How does a small protein grip a surface where long, charged side chains lie among aromatic rings, on strands whose backbones need hydrogen-bond partners? That is the problem posed by our target, a GNAT family protein, and we approach it with an 88-residue minibinder. Every structure and binding change here is computed, and none has been measured.

The target sequence is: MLERPDIRALAAELGQADLELGESWCLVALLDEIGKPTALGAVGPSGRPDWASINLIGVREAKRSQGSGTRLHAHLLARAAQEFGWHVGRTEAENHAMRRVFERNGSREKARQLYFRPALP

The starting binder is: MLLFEYDDEEETIQLYLMKDGSLVQIIIYKNEDDPDFDALDLVDKDEILGFEPADELLTFEEMLELIKKYEITENIIEIEGISPKNKN

In silico complex, binder last:
Amino acid sequence: MLERPDIRALAAELGQADLELGESWCLVALLDEIGKPTALGAVGPSGRPDWASINLIGVREAKRSQGSGTRLHAHLLARAAQEFGWHVGRTEAENHAMRRVFERNGSREKARQLYFRPALP
Amino acid sequence: MLLFEYDDEEETIQLYLMKDGSLVQIIIYKNEDDPDFDALDLVDKDEILGFEPADELLTFEEMLELIKKYEITENIIEIEGISPKNKN
Repeated sequence: MLERPDIRALAAELGQADLELGESWCLVALLDEIGKPTALGAVGPSGRPDWASINLIGVREAKRSQGSGTRLHAHLLARAAQEFGWHVGRTEAENHAMRRVFERNGSREKARQLYFRPALP
Repeated sequence: MLLFEYDDEEETIQLYLMKDGSLVQIIIYKNEDDPDFDALDLVDKDEILGFEPADELLTFEEMLELIKKYEITENIIEIEGISPKNKN
């Protein structure tokens, strides 16, 4: 739970010190052999009926590139499957590590959003 | 305001002018049996400048020339999948 100091500390380390989860959201943490959190993710309603929203919060820096992201995503998908027929996640297009995590578990790009601001002279 | 729209059997592309003067381009890929995304579910509707399309939509070329006057700030991918919870 976000109430555990070690979970909150990992969320802050991953750039989400302000992390709050809605009522129907479920937090998932991967633990190492001594019970220390190494990865965080969350799953909850997307606002579309029968669609889950997947949030791959992240993997502790020292544990990256060891398959933890793929394992975390698989747990989130399994949890989503208990209540939802579809799921959606989001990532920056340039976040190739996260894109590979999604792709390894069989998810695919469905849409793209590009944001632009006026260029300075 | 909707400035550009393109739609064929493979994709939908839309370009919106936002209240703060920024642009948002939405691309939706048409795949397989999954439900289509509605572009208005992806963009922040409350921040779109008006809700009506422009009187004359841009051509592809005009949209590309317009975007050259802008700089990209985010490029977000929506990634989906079907849940294995016994859907038939």

Each step adds mutations to the best design so far, the incumbent, and is judged against it.

Is complex formation favoured or disfavoured by V24I, Y29K and N75S? Neither, by prediction, so the starting design stays. Binder I24 touches target Y115 just as valine does. K29 keeps its backbone bonds to target K110 but loses A111, while the short S75 gives up target E92, R112 and L114, retaining only a backbone bond to A93. The lost contacts appear dispensable in this combination.

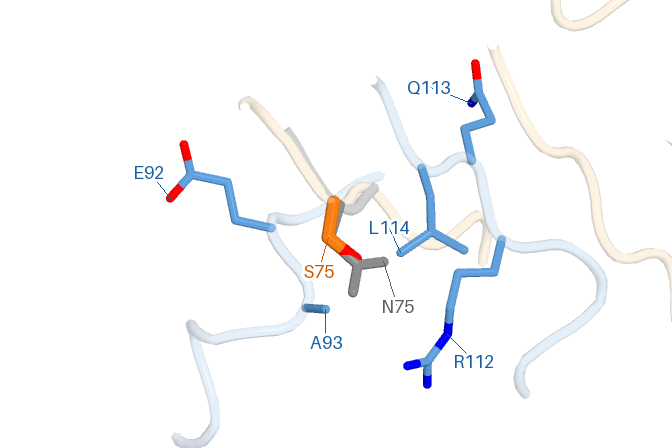
N75S beside target E92, A93 and R112, with the old side chain gray, the new one orange and target residues blue. Here and below, any dashes link polar atoms that lie close in one sampled model; the text counts only contacts that most of the models share.

Might the Q25Y, I76F, I82R and K87R variant bind more poorly? No; predicted binding is similar, and the incumbent stays. Binder positions 25 and 82 keep their respective target partners, L114 and W86, and position 87 has no lasting contact either way. The larger F76 adds target Y115, while binder I26 loses target Q113.

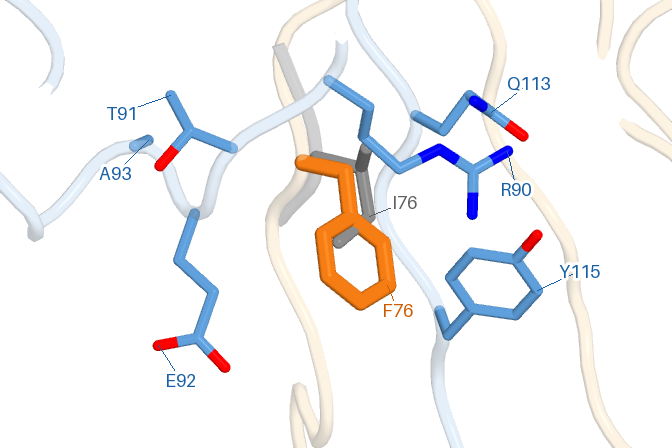
I76F among target R90, E92, Q113 and Y115.

Do G21I, I27E, P35W and E80S make the binder stick better? No, predicted binding is far worse, and the variant cannot be placed reliably. In the incumbent, I27 pairs with the backbone of target R112, P35 rests against target W51 and W86, and E80 meets target W51 and K110. Disturbing any of these could matter, but the cause is unresolved.

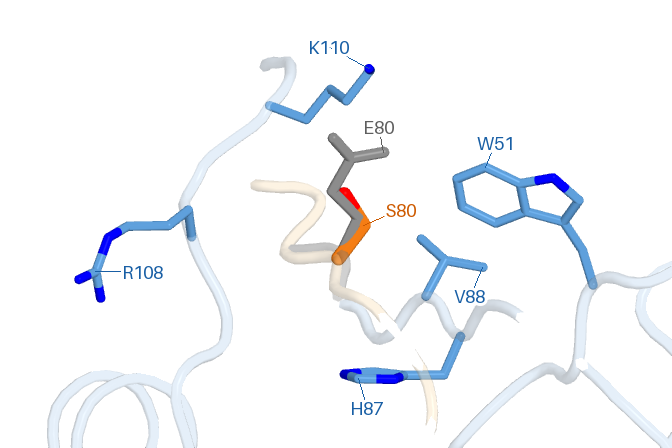
E80S near target W51, R108 and K110.

Do V24R, E32Q and V43P favour or disfavour the complex? Neither; modelled formation is about the same, and they are left behind. Binder R24 stays against target Y115 and uses its polar reach to hydrogen-bond with Q113. Binder positions 32 and 43 make no persistent contact before or after.

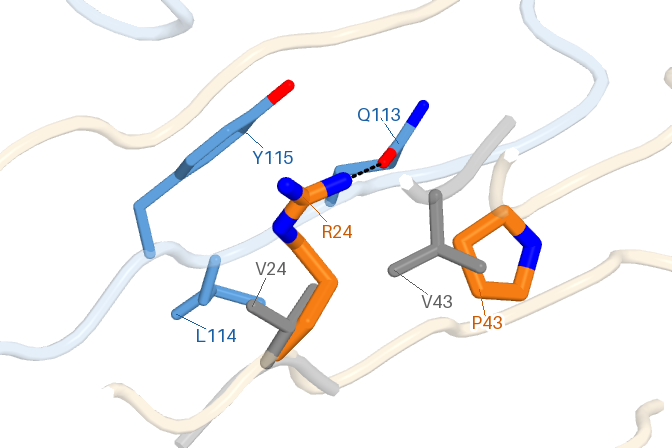
V24R and V43P with target Q113, L114 and Y115.

Should we expect poorer binding from V24H, Y29F, E71P and E80N? No; it should be similar, leaving the incumbent in place. Binder H24 adds hydrogen bonds to target Q113 and Y115, while P71 forfeits a salt bridge to target R117. F29 and N80 preserve their predecessors' contacts, suggesting that neither the tyrosine hydroxyl nor the glutamate charge at 80 is essential.

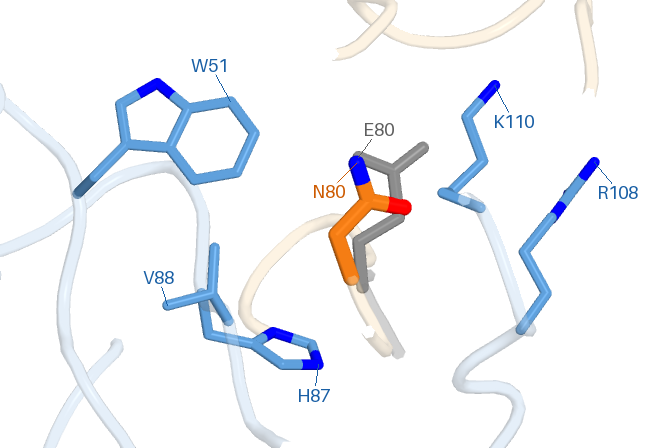
E80N alongside target W51, R108 and K110.

Does the binder hold on better with L42S, I77D and E78F? Yes, predicted binding improves, and this becomes the incumbent. Binder S42 replaces leucine's packing against target Q113 with a hydrogen bond, and its backbone bonds to target R90.

Yet D77 and F78 only graze the target, losing their backbone pairing, isoleucine's packing and glutamate's salt bridge to target R90. The new bonds at 42 may help, but the contacts do not readily explain the gain.

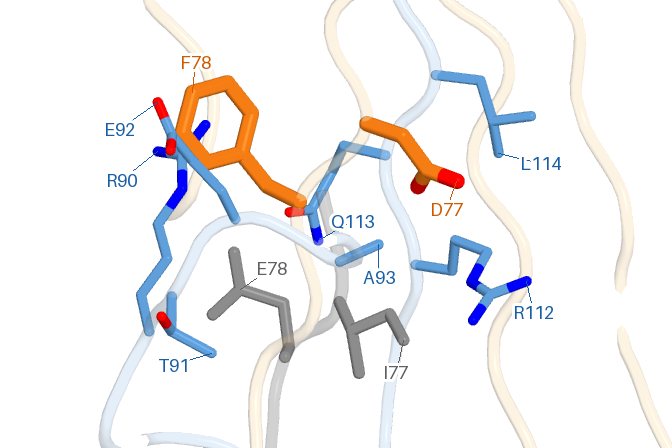
E78F and I77D near target R90, T91 and Q113, with the old binder laid onto the new pose.

Is association helped or hindered by L23S, P35A and Y70Q? Greatly hindered, the model predicts. Binder L23 both presses against target F116 and pairs with its backbone; serine touches target R117 instead, and binder V24 takes over the pairing, as though the strand has slipped. A35 also loses target W86, whereas Q70 keeps tyrosine's partners. Lost hydrophobic packing is a plausible cause.

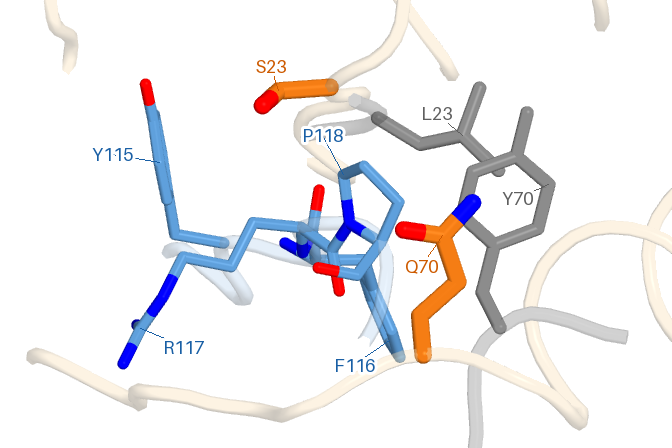
Y70Q and L23S around target F116, R117 and P118.

Might D20E, I26T and D41Q weaken binding? Yes, much poorer binding is expected, and no trustworthy complex emerges. In the incumbent, D20 forms a salt bridge with target R117, while I26 and D41 only brush the target. Such sparse contacts leave the size of the loss unexplained.

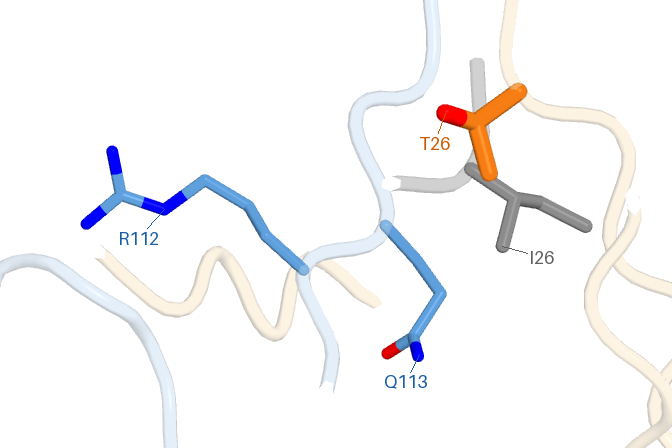
I26T by target R112 and Q113, with the variant laid onto the earlier design's pose.

Would I72P, D77L and F78V give a better grip? No, predicted binding worsens. Binder L77 regains backbone pairing with target T91, V78 pairs with target K110 and A111, and P72 still touches target F116. Against that, binder D34 loses its salt bridge to target R108. Proline, which lacks a backbone NH, may also strain the strand, but its effect is not isolated.

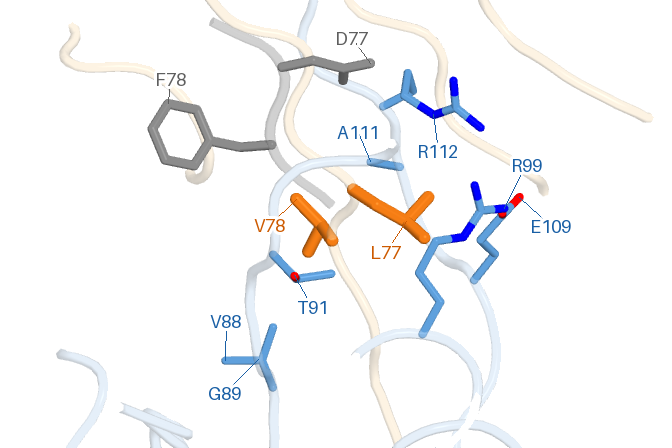
F78V and D77L near target T91, R99 and A111, with the old binder laid onto the new pose.

Is the complex favoured or disfavoured by Y29D, N31E, I72F and K87L? Disfavoured, in the calculation. Binder D29 keeps its backbone bonds but loses the ring's packing against target E109 and K110, and may bring unwelcome negative charge near that glutamate. E31 gains contact with target R108 and F72 with target L114, apparently without compensating. Binder position 87 remains uninvolved.

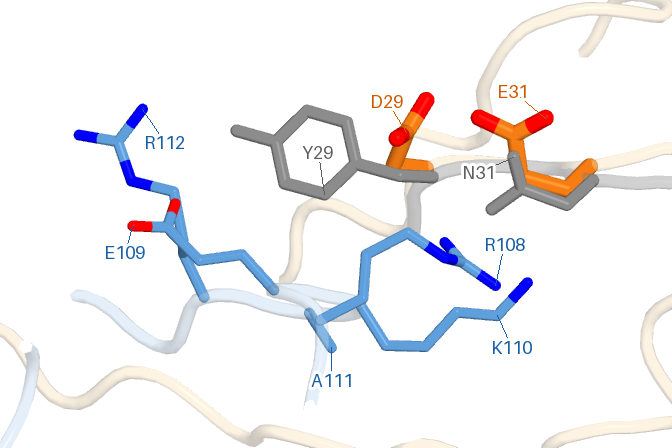
Y29D and N31E along target R108, E109 and K110.

Could the S22Q, I72D and F78Q variant bind less well? Yes, it should bind far less well, and its placement is uncertain. The incumbent's S22 touches target R117, its I72 lies against target F116, and its F78 hardly engages. Aspartate is a poor chemical match for a phenyl ring, which offers one possible explanation.

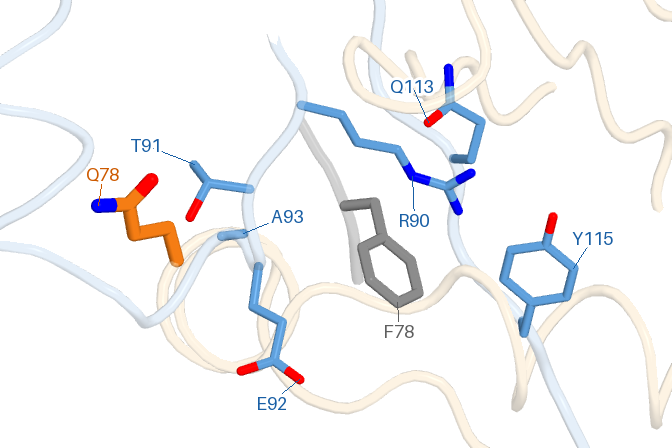
F78Q near target R90, T91 and Q113, with the variant laid onto the earlier design's pose.

Do Y29F, D77V, E80N and G81Y help the binder stick? Yes, predicted binding improves, and all four are carried forward. Valine suits a strand, and where aspartate barely reaches the target, V77 pairs with target K110 and A111 and nestles against R90 and Q113. Previously unengaged, binder position 80 now hydrogen-bonds to target H87, N105 and S107, and position 81 meets target W86. F29 adds target A111.

This binder strand now sits one residue out of step with the starting arrangement, placing F78 against target F102 and I79 against target W51 and W86. The gain may come from that collective fit.

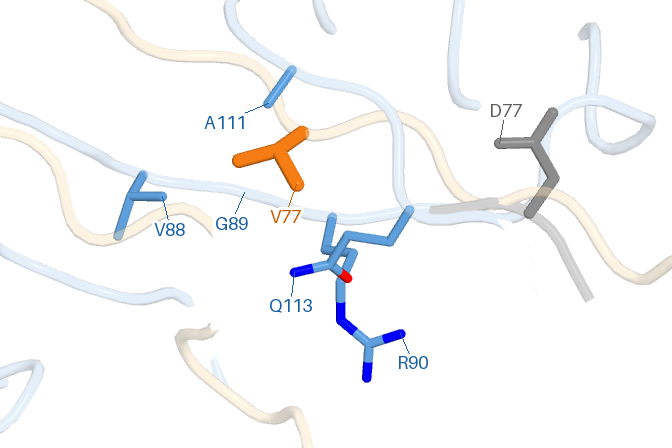
D77V among target R90, A111 and Q113, with the old binder laid onto the new pose.

Do I72M, T73L and I79H promote or discourage complex formation? They strongly discourage it in the model. Binder position 79 leaves target W51 and W86, and histidine settles by target F102 and S107, where the incumbent puts F78. M72 and L73 both gain packing, so the altered strand alignment looks the likelier problem.

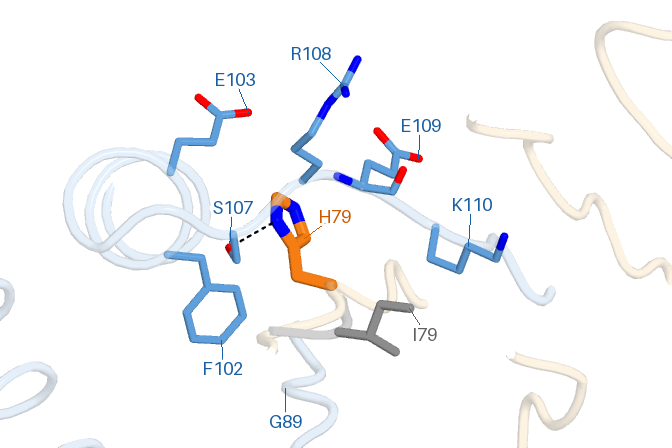
I79H beside target F102, S107 and E109.

Is poorer binding expected with E74D, N75S and I82L? Yes, predicted binding falls, though the contacts offer little explanation. Binder D74 keeps the salt bridge to target R112, S75 keeps asparagine's partners, and L82 adds target F84. Small losses nearby, including binder S83's backbone bond to target G85, may contribute.

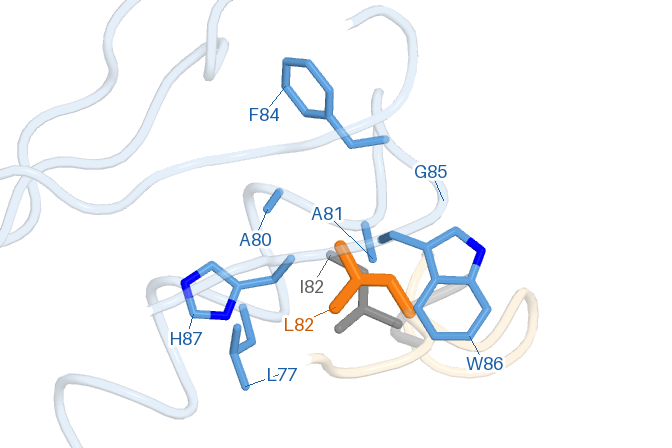
I82L among target L77, A80, A81, F84 and W86.

Can L40F, S42R, F78Y and I79N tighten the hold? No, predicted binding is much worse. Binder R42 puts positive charge close to target R90. Y78 moves from target F102 towards A111 and Q113, and N79 abandons the target's two tryptophans for F102. Binder position 40 stays marginal. Both repulsion and a slipped strand could be responsible.

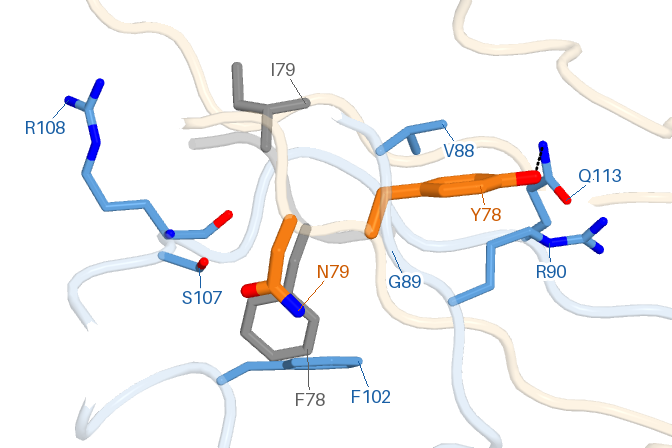
F78Y and I79N with target R90, F102 and Q113.

Is binding favoured or disfavoured by F37I, I76A and I79S? Heavily disfavoured, by prediction, and the pose shifts. Binder position 76 switches its backbone pairing from target T91 to Y115, while S79 leaves target W51 and W86 to pair with T91. I37 trades target A111 for W51. The smaller side chains may no longer hold the strand in place.

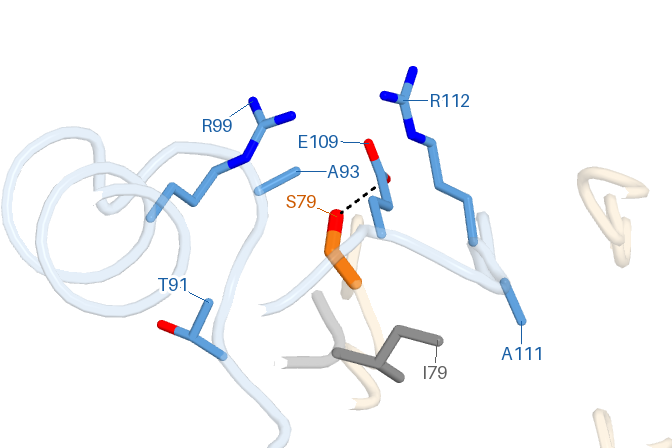
I79S near target T91 and E109, with the old binder laid onto the new pose.

Might the F37L, Y70M, I72W and F78Y variant bind more weakly? No; modelled binding is similar, and the incumbent stays. Binder Y78 remains against target F102, adding hydrogen bonds to R99 and E103. M70 and W72 keep target F116 covered, while L37 loses target A111. Tyrosine can evidently fit at 78 in this setting, where binder I79 is intact.

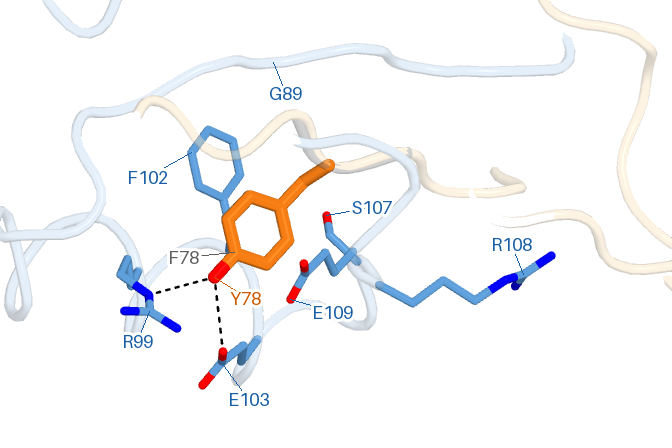
F78Y among target R99, F102 and E103.

Does the binder stick better with F37R, F78H and I79A? No, it is predicted to do far worse. R37 scarcely reaches target K110, a like charge that phenylalanine lies against in the incumbent. Binder H78 moves to target A111 and Q113, and A79 leaves the target tryptophans for F102. Once again, replacing I79 accompanies a slipped strand.

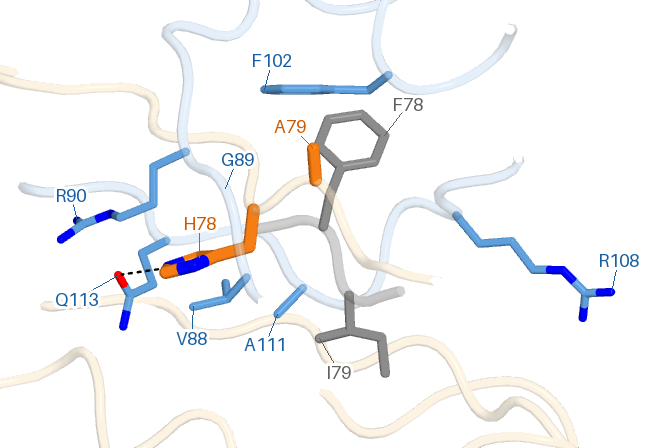
F78H and I79A with target F102, A111 and Q113.

Do L23G, N31E and I82A favour or disfavour association? They sharply disfavour it in the prediction. With no side chain, binder G23 barely meets target F116, and the backbone pairing passes to binder V24. A82 keeps target G85 but loses the surrounding L77, A80, A81, W86 and H87. Binder position 31 contributes little either way, so the two trimmed hydrophobic side chains are the likelier causes.

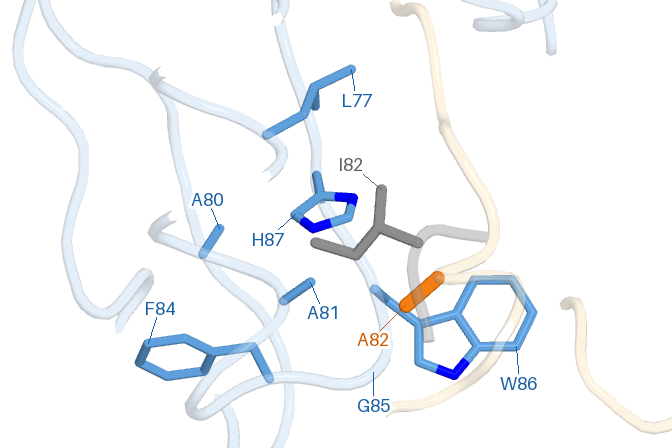
I82A beside target L77, A81, G85 and W86.

The best design overall carries Y29F, L42S, I77V, E78F, E80N and G81Y, with position 77 reaching valine by way of aspartate. It is predicted to bind far better than the start, through a confidently modelled interface.

Its sequence is: MLLFEYDDEEETIQLYLMKDGSLVQIIIFKNEDDPDFDALDSVDKDEILGFEPADELLTFEEMLELIKKYEITENIVFINYISPKNKN

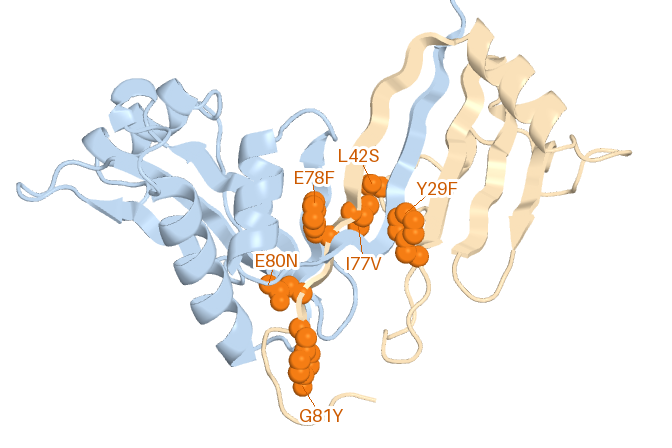
The whole final complex, with the target pale blue, the binder pale orange and side chains that differ from the start as orange spheres.

What does this target want? The predictions favour backbone pairing, with binder residues 23 to 29 following target K110 to F116, and binder residues 71 to 80 bonding to both the target's R108 to R117 and H87 to A93 stretches. Hydrophobic side chains appear to set the alignment. Binder L23, Y70 and I72 cover target F116, with other large hydrophobic residues tolerated at 70 and 72. Binder I76 sits by target A93, V77 by target A111, an aromatic ring at 78 by target F102, I79 by target W51 and W86, and I82 by the target helix bearing L77 and A81.

Around that core, the favoured design lays rings at 29 and 37 against target K110, keeps a small polar residue at 42, and offers hydrogen bonds from N80. Since mutations come in groups, these individual roles remain inferences. The predictions argue against shrinking binder positions 23, 76, 79 or 82, making 79 polar, putting aspartate or proline at 72, and adding positive charge at 37 or 42 beside the target's own basic residues.